Minibinder design against an Actinomycetes thiol-disulfide isomerase or thioredoxin

The target was a thiol-disulfide isomerase or thioredoxin from Actinomycetes, or possibly one domain of it.

Target sequence: MTIVPAEQRRSAPELAGETLDGAPLTTADFPGQLLVLNVWGSWCAPCRSEAPALVEAAAQLPGVQFIGINTRDLNPAPAQAFVRAFDIPYPNIYDPDGALLLEFGQLPPKAIPSTLVIDSEGRVAARILGETTASTLVGIIEDVTAAE

Starting binder sequence: GPKKIPLNLADARSMVESMFLNIRDELGDPTLDEINARFQRDMEDQEPYIEPAIIPAMRRFMPEVLRAAAEAEANQ

The two are predicted to dock like this:
């Protein structure tokens, strides 16, 4: 886990694609909001273990926009089933071959699951490689908000 | 209780194929037996989250995927 001090933060590039249901979505649609980007796959066992914690964190952080990045699923249907099974309340961008994440360039290519926090000014504020918890995410958001 | 992922047979096969590719990439240059061993361990972790009726089919799909990969290597 890496938390970036506000004076060292750099702007994140835009991540844009289509949701699992084919709707367009871009991180640029949420100006002025803290973003939590979560990288996952339906094939990924630790991603399943993590999912309840992400849902809990999203519920505790209504001012923060969560966006899932579904990666390296050969088709969207198993990922859509995952979303329904866990009652994931936030949109998920579909990245079937990992090209969107590679172009985004903010996370190691095979760090799955992983979570990125983007501050209200669009800068990378934290990186979590591997599973996270609701308390860790809430704590990070509180730290990021306090430094602003 | 824990929610379970509802998959039809075609979607279950797609998930197993995705598991094969991602396990192979994670392990580097594994043997097919090493991929299968990892798949079986991953399935133990996944069973609480997958509709029980589909689990036997998922376990049968991996041998089919492994056989297809072995045949592809033999034809190169």
């Amino acid at each position: 886990m890496t938390i970036v001090p506000a004076e060292q933060r750099r702007s994140a590039p835009e991540l844009a694609g289509e949701t699992l249901d084919g709707a367009p979505l871009t991180t640029a649609d949420f100006p002025g909001q803290l973003l939590v980007l979560n990288v996952w796959g339906s094939w990924c066992a630790p991603c399943r273990s993590e999912a309840p914690a992400l849902v809990e964190a999203a519920a505790q952080l209504p001012g923060v926009q969560f966006i899932g990045i579904n990666t390296r699923d050969l088709n969207p249907a198993p990922a859509q089933a995952f979303v329904r099974a866990f009652d994931i309340p936030y949109p998920n961008i579909y990245d079937p071959d990992g090209a969107l994440l590679l172009e985004f360039g903010q996370l190691p290519p095979k760090a799955i699951p992983s979570t990125l926090v983007i501050d209200s000014e669009g800068r990378v504020a934290a990186r979590i490689l591997g599973e996270t918890t609701a308390s860790t995410l809430v704590g990070i958001i509180e730290d990021v908000t306090a430094a602003e | 209780g824990p929610k379970k992922i509802p998959l039809n047979l075609a979607d279950a096969r797609s998930m197993v194929e995705s598991m094969f590719l991602n396990i192979r990439d994670e392990l580097g240059d594994p043997t097919l037996d090493e991929i299968n061993a990892r798949f079986q361990r991953d399935m133990e972790d996944q069973e609480p989250y997958i509709e029980p009726a589909i689990i036997p089919a998922m376990r049968r799909f991996m041998p089919e995927v492994l056989r297809a990969a072995a045949e592809a290597e033999a034809n190169q």

All structures and binding outcomes described here were computed predictions, and none was measured in an experiment.

The first variant put phenylalanine in place of Leu21, in the binder's first helix, and predicted binding was about unchanged. Both side chains rested against target Leu74, suggesting that a ring added little to a hydrophobic contact leucine already made. Binder Ser14 also lost its hydrogen bond to target Asn75. The starting design remained the incumbent.

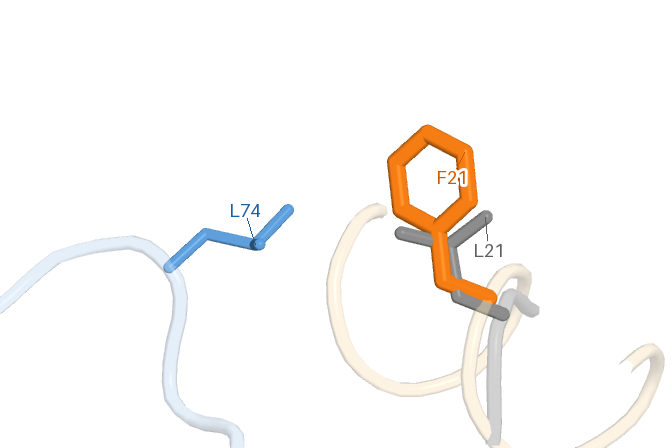
Phenylalanine in place of Leu21 beside target Leu74, with the old side chain gray, the new one orange and the target blue. Throughout, dashed lines are the polar contacts of just the one model drawn; the text counts only contacts that most of the models share.

Tyrosine in place of Gln46, in the second helix, greatly strengthened predicted binding. The glutamine had hydrogen-bonded to target Arg48 and lain against it. The tyrosine instead hydrogen-bonded to the backbone of target Ser42 and Cys44 and packed against Trp43, Cys44, Ala45 and Arg48. A broad ring tipped with a hydroxyl probably suited this mix of nonpolar surface and accessible backbone. Elsewhere, binder Pro6 and Asp42 gained contact with target Ala81 and Ala45 respectively, binder Tyr49 formed a hydrogen bond to Arg48, and binder Met15 left target Ser42. This variant became the incumbent.

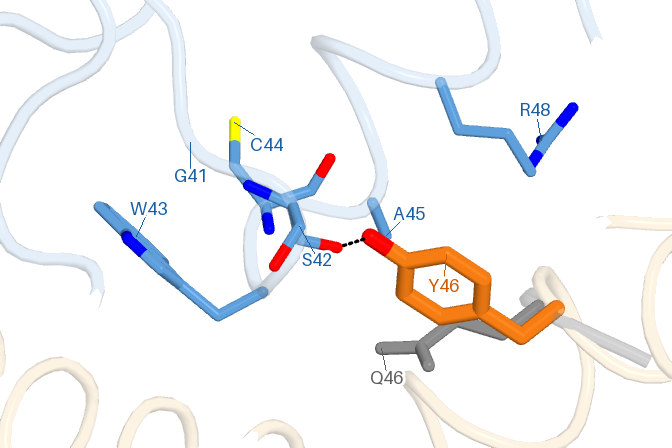
Tyrosine in place of Gln46, with target Gly41 through Ala45 and Arg48.

Valine in place of Met15 and phenylalanine in place of Ser18, both in the first helix, sharply lowered expected affinity. Met15 had touched target Trp43 and Pro78, while Ser18 had sat against Trp43 and hydrogen-bonded to the backbone of target Leu74. The variant could not be placed reliably on the target. Lost reach at position 15 or crowding at 18 could have been responsible.

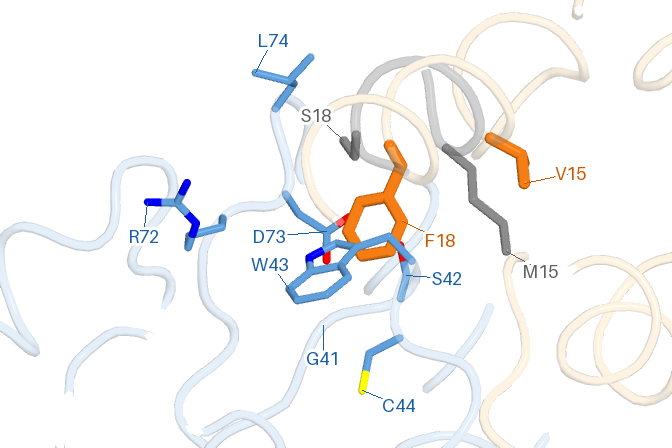
Phenylalanine at 18 and valine at 15, overlaid on the incumbent's pose near target Trp43 and Leu74.

The verdict on leucine in place of Asn22, in the first helix, was much weaker predicted binding. The asparagine had packed against target Trp43 and Arg72, hydrogen-bonding to both the backbone and side chain of that arginine. With leucine, no dependable complex emerged. Since leucine is similar in size but nonpolar, the missing hydrogen bonds were the likely cause.

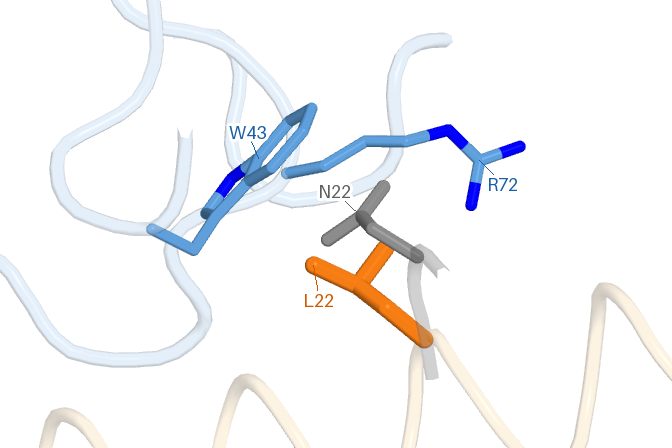
Leucine in place of Asn22, with target Trp43 and Arg72.

With glutamate in place of Lys4 and tyrosine in place of Asn22, modelled binding fell far below the incumbent's. Lys4, in the binder's N-terminal loop, had only grazed target Ala85, whereas Asn22 had held target Arg72. The bound arrangement became uncertain, and this pair alone could not separate the two effects.

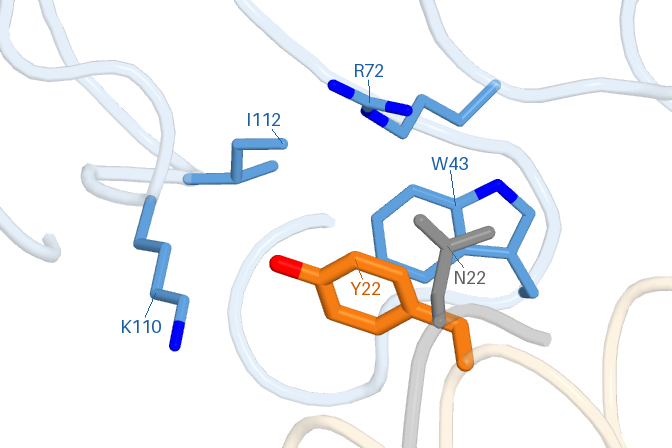
Tyrosine in place of Asn22, with target Trp43, Arg72, Lys110 and Ile112.

Tyrosine in place of Asn22, on its own, also greatly weakened predicted binding and left no reliable placement. The substitution at position 4 was therefore not needed for the loss. Tyrosine can form hydrogen bonds, but its hydroxyl probably lay too far out to reproduce those of the compact amide with target Arg72.

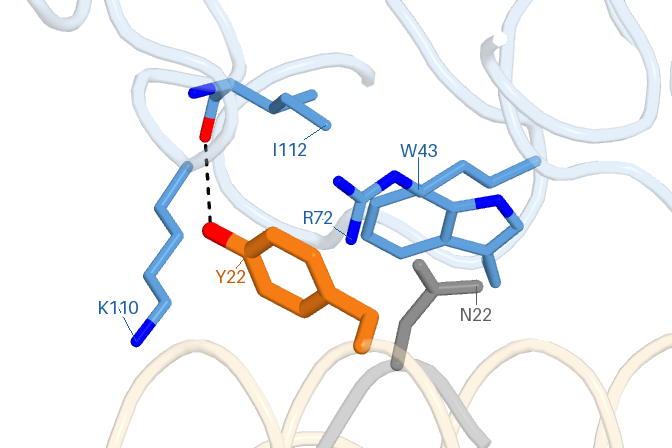
Tyrosine at binder position 22 among target Trp43, Arg72, Lys110 and Ile112.

Glutamine in place of Glu26, in the first helix, with glutamate in place of Asp33, in the second, improved expected affinity. Neither original residue had made lasting contact with the target, and Glu33 made none either. Gln26 brushed target Trp43, Lys110 and Ile112. Such light contacts did not explain the gain, and neither substitution could be credited alone. Both were carried forward in the new incumbent.

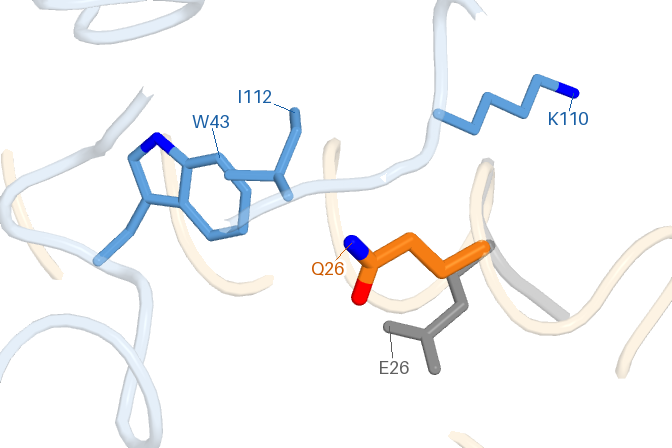
Glutamine in place of Glu26, with target Trp43, Lys110 and Ile112.

For methionine in place of Lys3 and glutamate in place of Asp25, the verdict was a large drop in computed binding. In the binder's loop, Lys3 had formed a salt bridge with target Asp87, hydrogen-bonded to the Arg84 backbone and rested on Ala85. In the first helix, Asp25 had formed a salt bridge with target Arg72 and used its own backbone to bond to target Lys110. The variant had no trustworthy bound structure. Removing one charge and moving another outward may have disturbed either salt bridge.

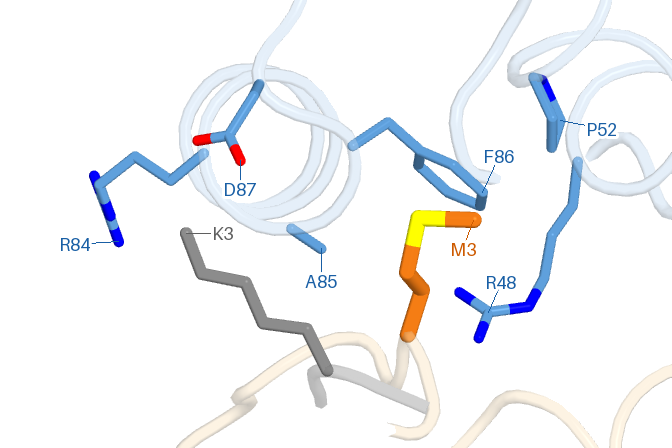
Methionine in place of Lys3, with target residues including Arg84, Ala85 and Asp87.

With phenylalanine in place of Asn22 and serine in place of Asp25, predicted binding was far weaker than the incumbent's. Both original residues had engaged target Arg72, one by hydrogen bonding and the other by charge, and the variant found no convincing position. Neither the ring nor the neutral serine was likely to replace those interactions, though their separate costs were unknown.

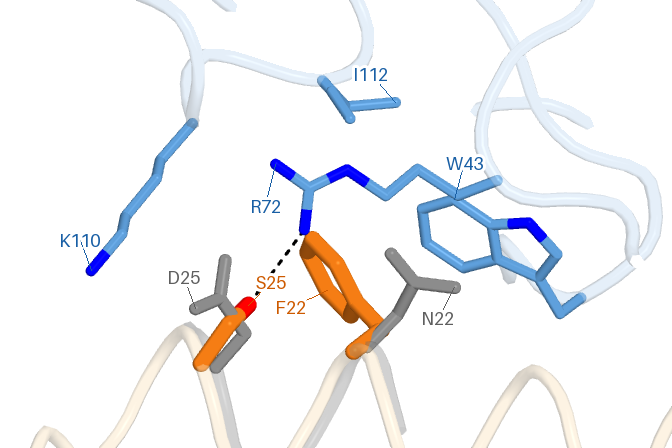
Phenylalanine in place of Asn22 and serine in place of Asp25, with target Trp43, Arg72, Lys110 and Ile112.

Aspartate in place of Ser14, in the first helix, greatly weakened modelled binding. The serine had hydrogen-bonded to target Asn75, and the aspartate kept such a bond while adding packing there, so the contacts did not account for the loss. One possibility was the cost of partly burying a charge beside a neutral partner.

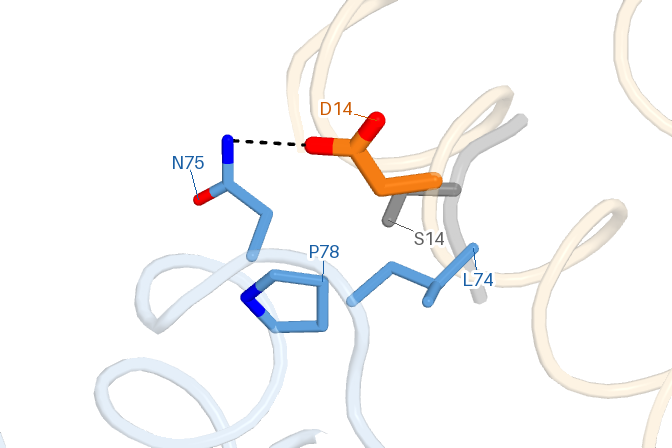
Aspartate in place of Ser14, with target Leu74, Asn75 and Pro78.

Isoleucine in place of Met15 and tryptophan in place of Met19, both in the first helix, sharply reduced expected affinity. Ile15 kept the methionine's contact with target Pro78 and added Trp43, but Trp19 only skimmed Trp43, against which Met19 had packed. Binder Asp11 gained contact with Pro78 as binder Leu7 lost it, Lys3 lost its bond to target Arg84, and binder Asp45 left target Ala45. The bulky ring or branched isoleucine may have fitted less readily than flexible methionine and shifted the binder.

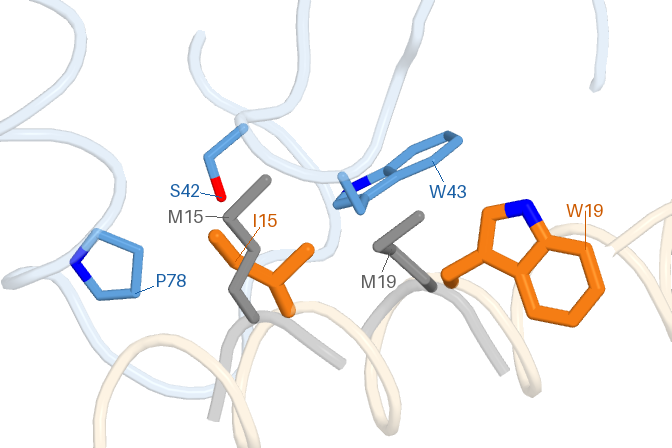
Isoleucine in place of Met15 and tryptophan in place of Met19, with target Ser42, Trp43 and Pro78.

The verdict on tyrosine in place of Met19 and tryptophan in place of Asp45 was greatly reduced predicted binding. Met19 had lain against target Trp43, while Asp45, in the second helix, had touched target Ala45 and formed a salt bridge with Arg48. No reliable complex was obtained. Added bulk at either position, or the lost charge, could have been the cause.

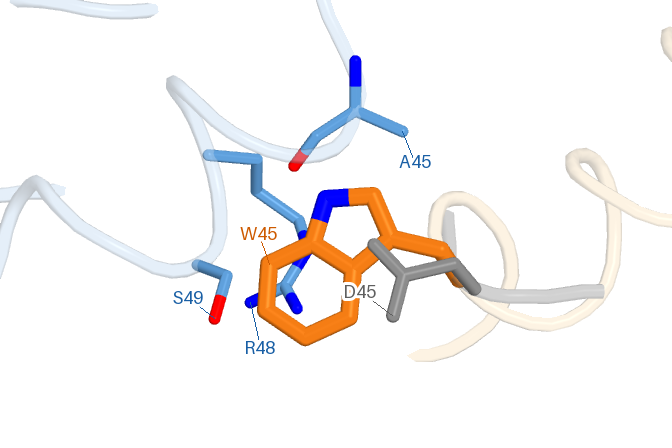
Tryptophan in place of Asp45, overlaid on the incumbent's pose near target Ala45, Arg48 and Ser49.

With arginine in place of Glu17 and aspartate in place of Ser18, computed binding dropped far below the incumbent's. In the first helix, Glu17 had scarcely reached target Leu74, whereas Ser18 had bonded to its backbone and packed against Trp43. The variant's placement was uncertain. A carboxylate may have been a poor substitute for the serine hydroxyl, but the charge reversal at 17 could also have contributed.

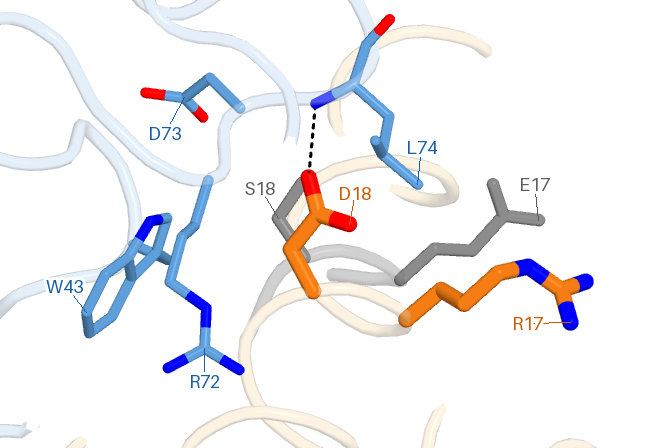
Aspartate in place of Ser18 and arginine in place of Glu17, with target Trp43, Arg72, Asp73 and Leu74.

Methionine in place of Lys4 and glutamate in place of Pro6, both in the N-terminal loop, strengthened predicted binding. Met4 grazed target Ala85 as the lysine had. Pro6 had packed against target Ala81, while Glu6 lightly touched Ala81 and Arg84. Binder Asp11 gained contact with target Ala77, but binder Lys3 and Tyr49 lost their hydrogen bonds to target Arg84 and Arg48 respectively. A more negative loop may have suited Arg84, although the contacts gave no clear explanation. Both substitutions entered the incumbent.

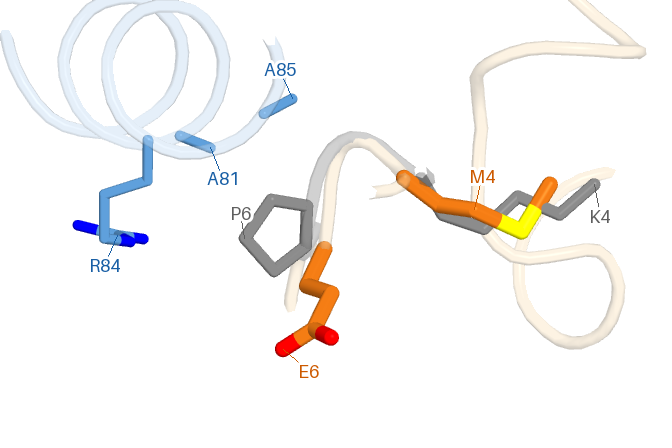
Glutamate in place of Pro6 and methionine in place of Lys4, with target Ala81, Arg84 and Ala85.

Phenylalanine in place of Asp45 and alanine in place of Pro63 lowered expected affinity. In this incumbent, Asp45 had only brushed target Ala45 and Arg48. Phe45 packed against Ala45 and bonded through its own backbone to Arg48, while position 63, in the third helix, made no lasting target contact either way. Binder Tyr46 gained a bond to the Ala45 backbone but lost its packing against target Trp43 and Cys44, and binder Ile5 left target Phe82. The new ring may have displaced the neighboring tyrosine, though an effect of Ala63 on the fold remained possible.

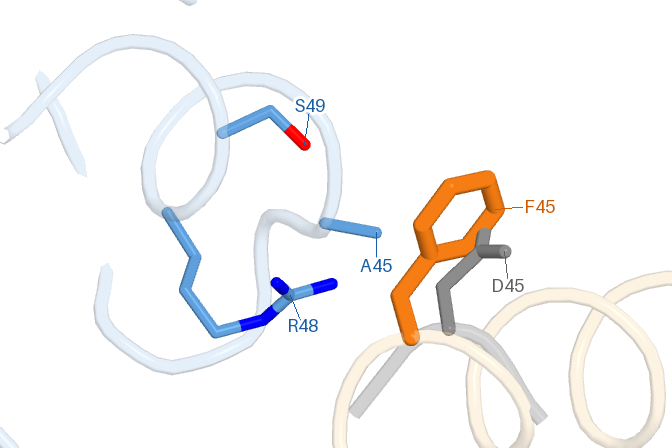
Phenylalanine in place of Asp45, with target Ala45, Arg48 and Ser49.

The verdict on tyrosine in place of Ser18 was much weaker modelled binding. The serine had fitted against target Trp43 while bonding to the Leu74 backbone, and the variant yielded no dependable bound structure. Together with the phenylalanine and aspartate variants, this suggested a tight site suited to a small, neutral hydrogen-bonding residue.

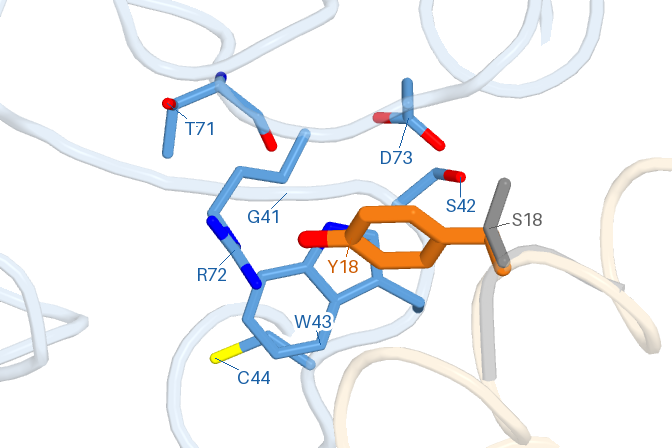
Tyrosine in place of Ser18, overlaid on the incumbent's pose near target Trp43, Arg72 and Asp73.

The best design carried Met4, Glu6, Gln26, Glu33 and Tyr46. Its predicted binding was far better than the starting design's, and its interface was modelled with confidence.

Final binder sequence: GPKMIELNLADARSMVESMFLNIRDQLGDPTLEEINARFQRDMEDYEPYIEPAIIPAMRRFMPEVLRAAAEAEANQ

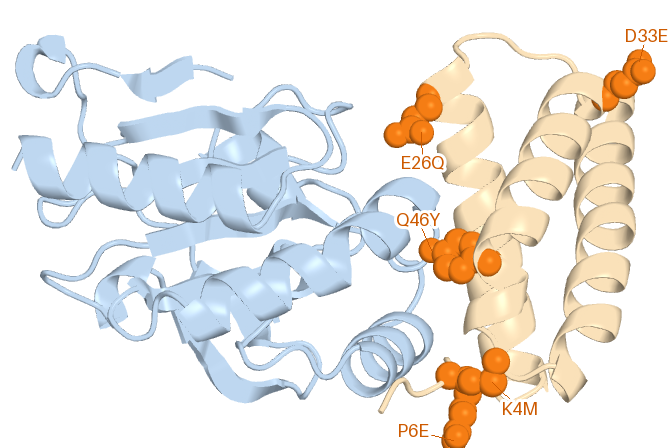
The final complex, with the target pale blue, the binder pale orange and the side chains that differ from the start as orange spheres.

The predictions favored tyrosine at binder position 46, packed around target Trp43 and bonded to the nearby backbone. They also favored keeping a small serine at 18, a compact asparagine at 22 facing target Arg72, and serine over aspartate at 14. Less directly, paired substitutions supported flexible methionines at 15 and 19 and the salt bridges from binder Lys3 and Asp25 to target Asp87 and Arg72. Binder Ile5, Leu7, Leu21 and Tyr49 supplied further packing, while the peripheral pairs at 4 and 6 and at 26 and 33 offered room for gains. The predictions argued against tyrosine at 18 and leucine or tyrosine at 22, and, with less certainty, against aromatic rings at 19 or 45.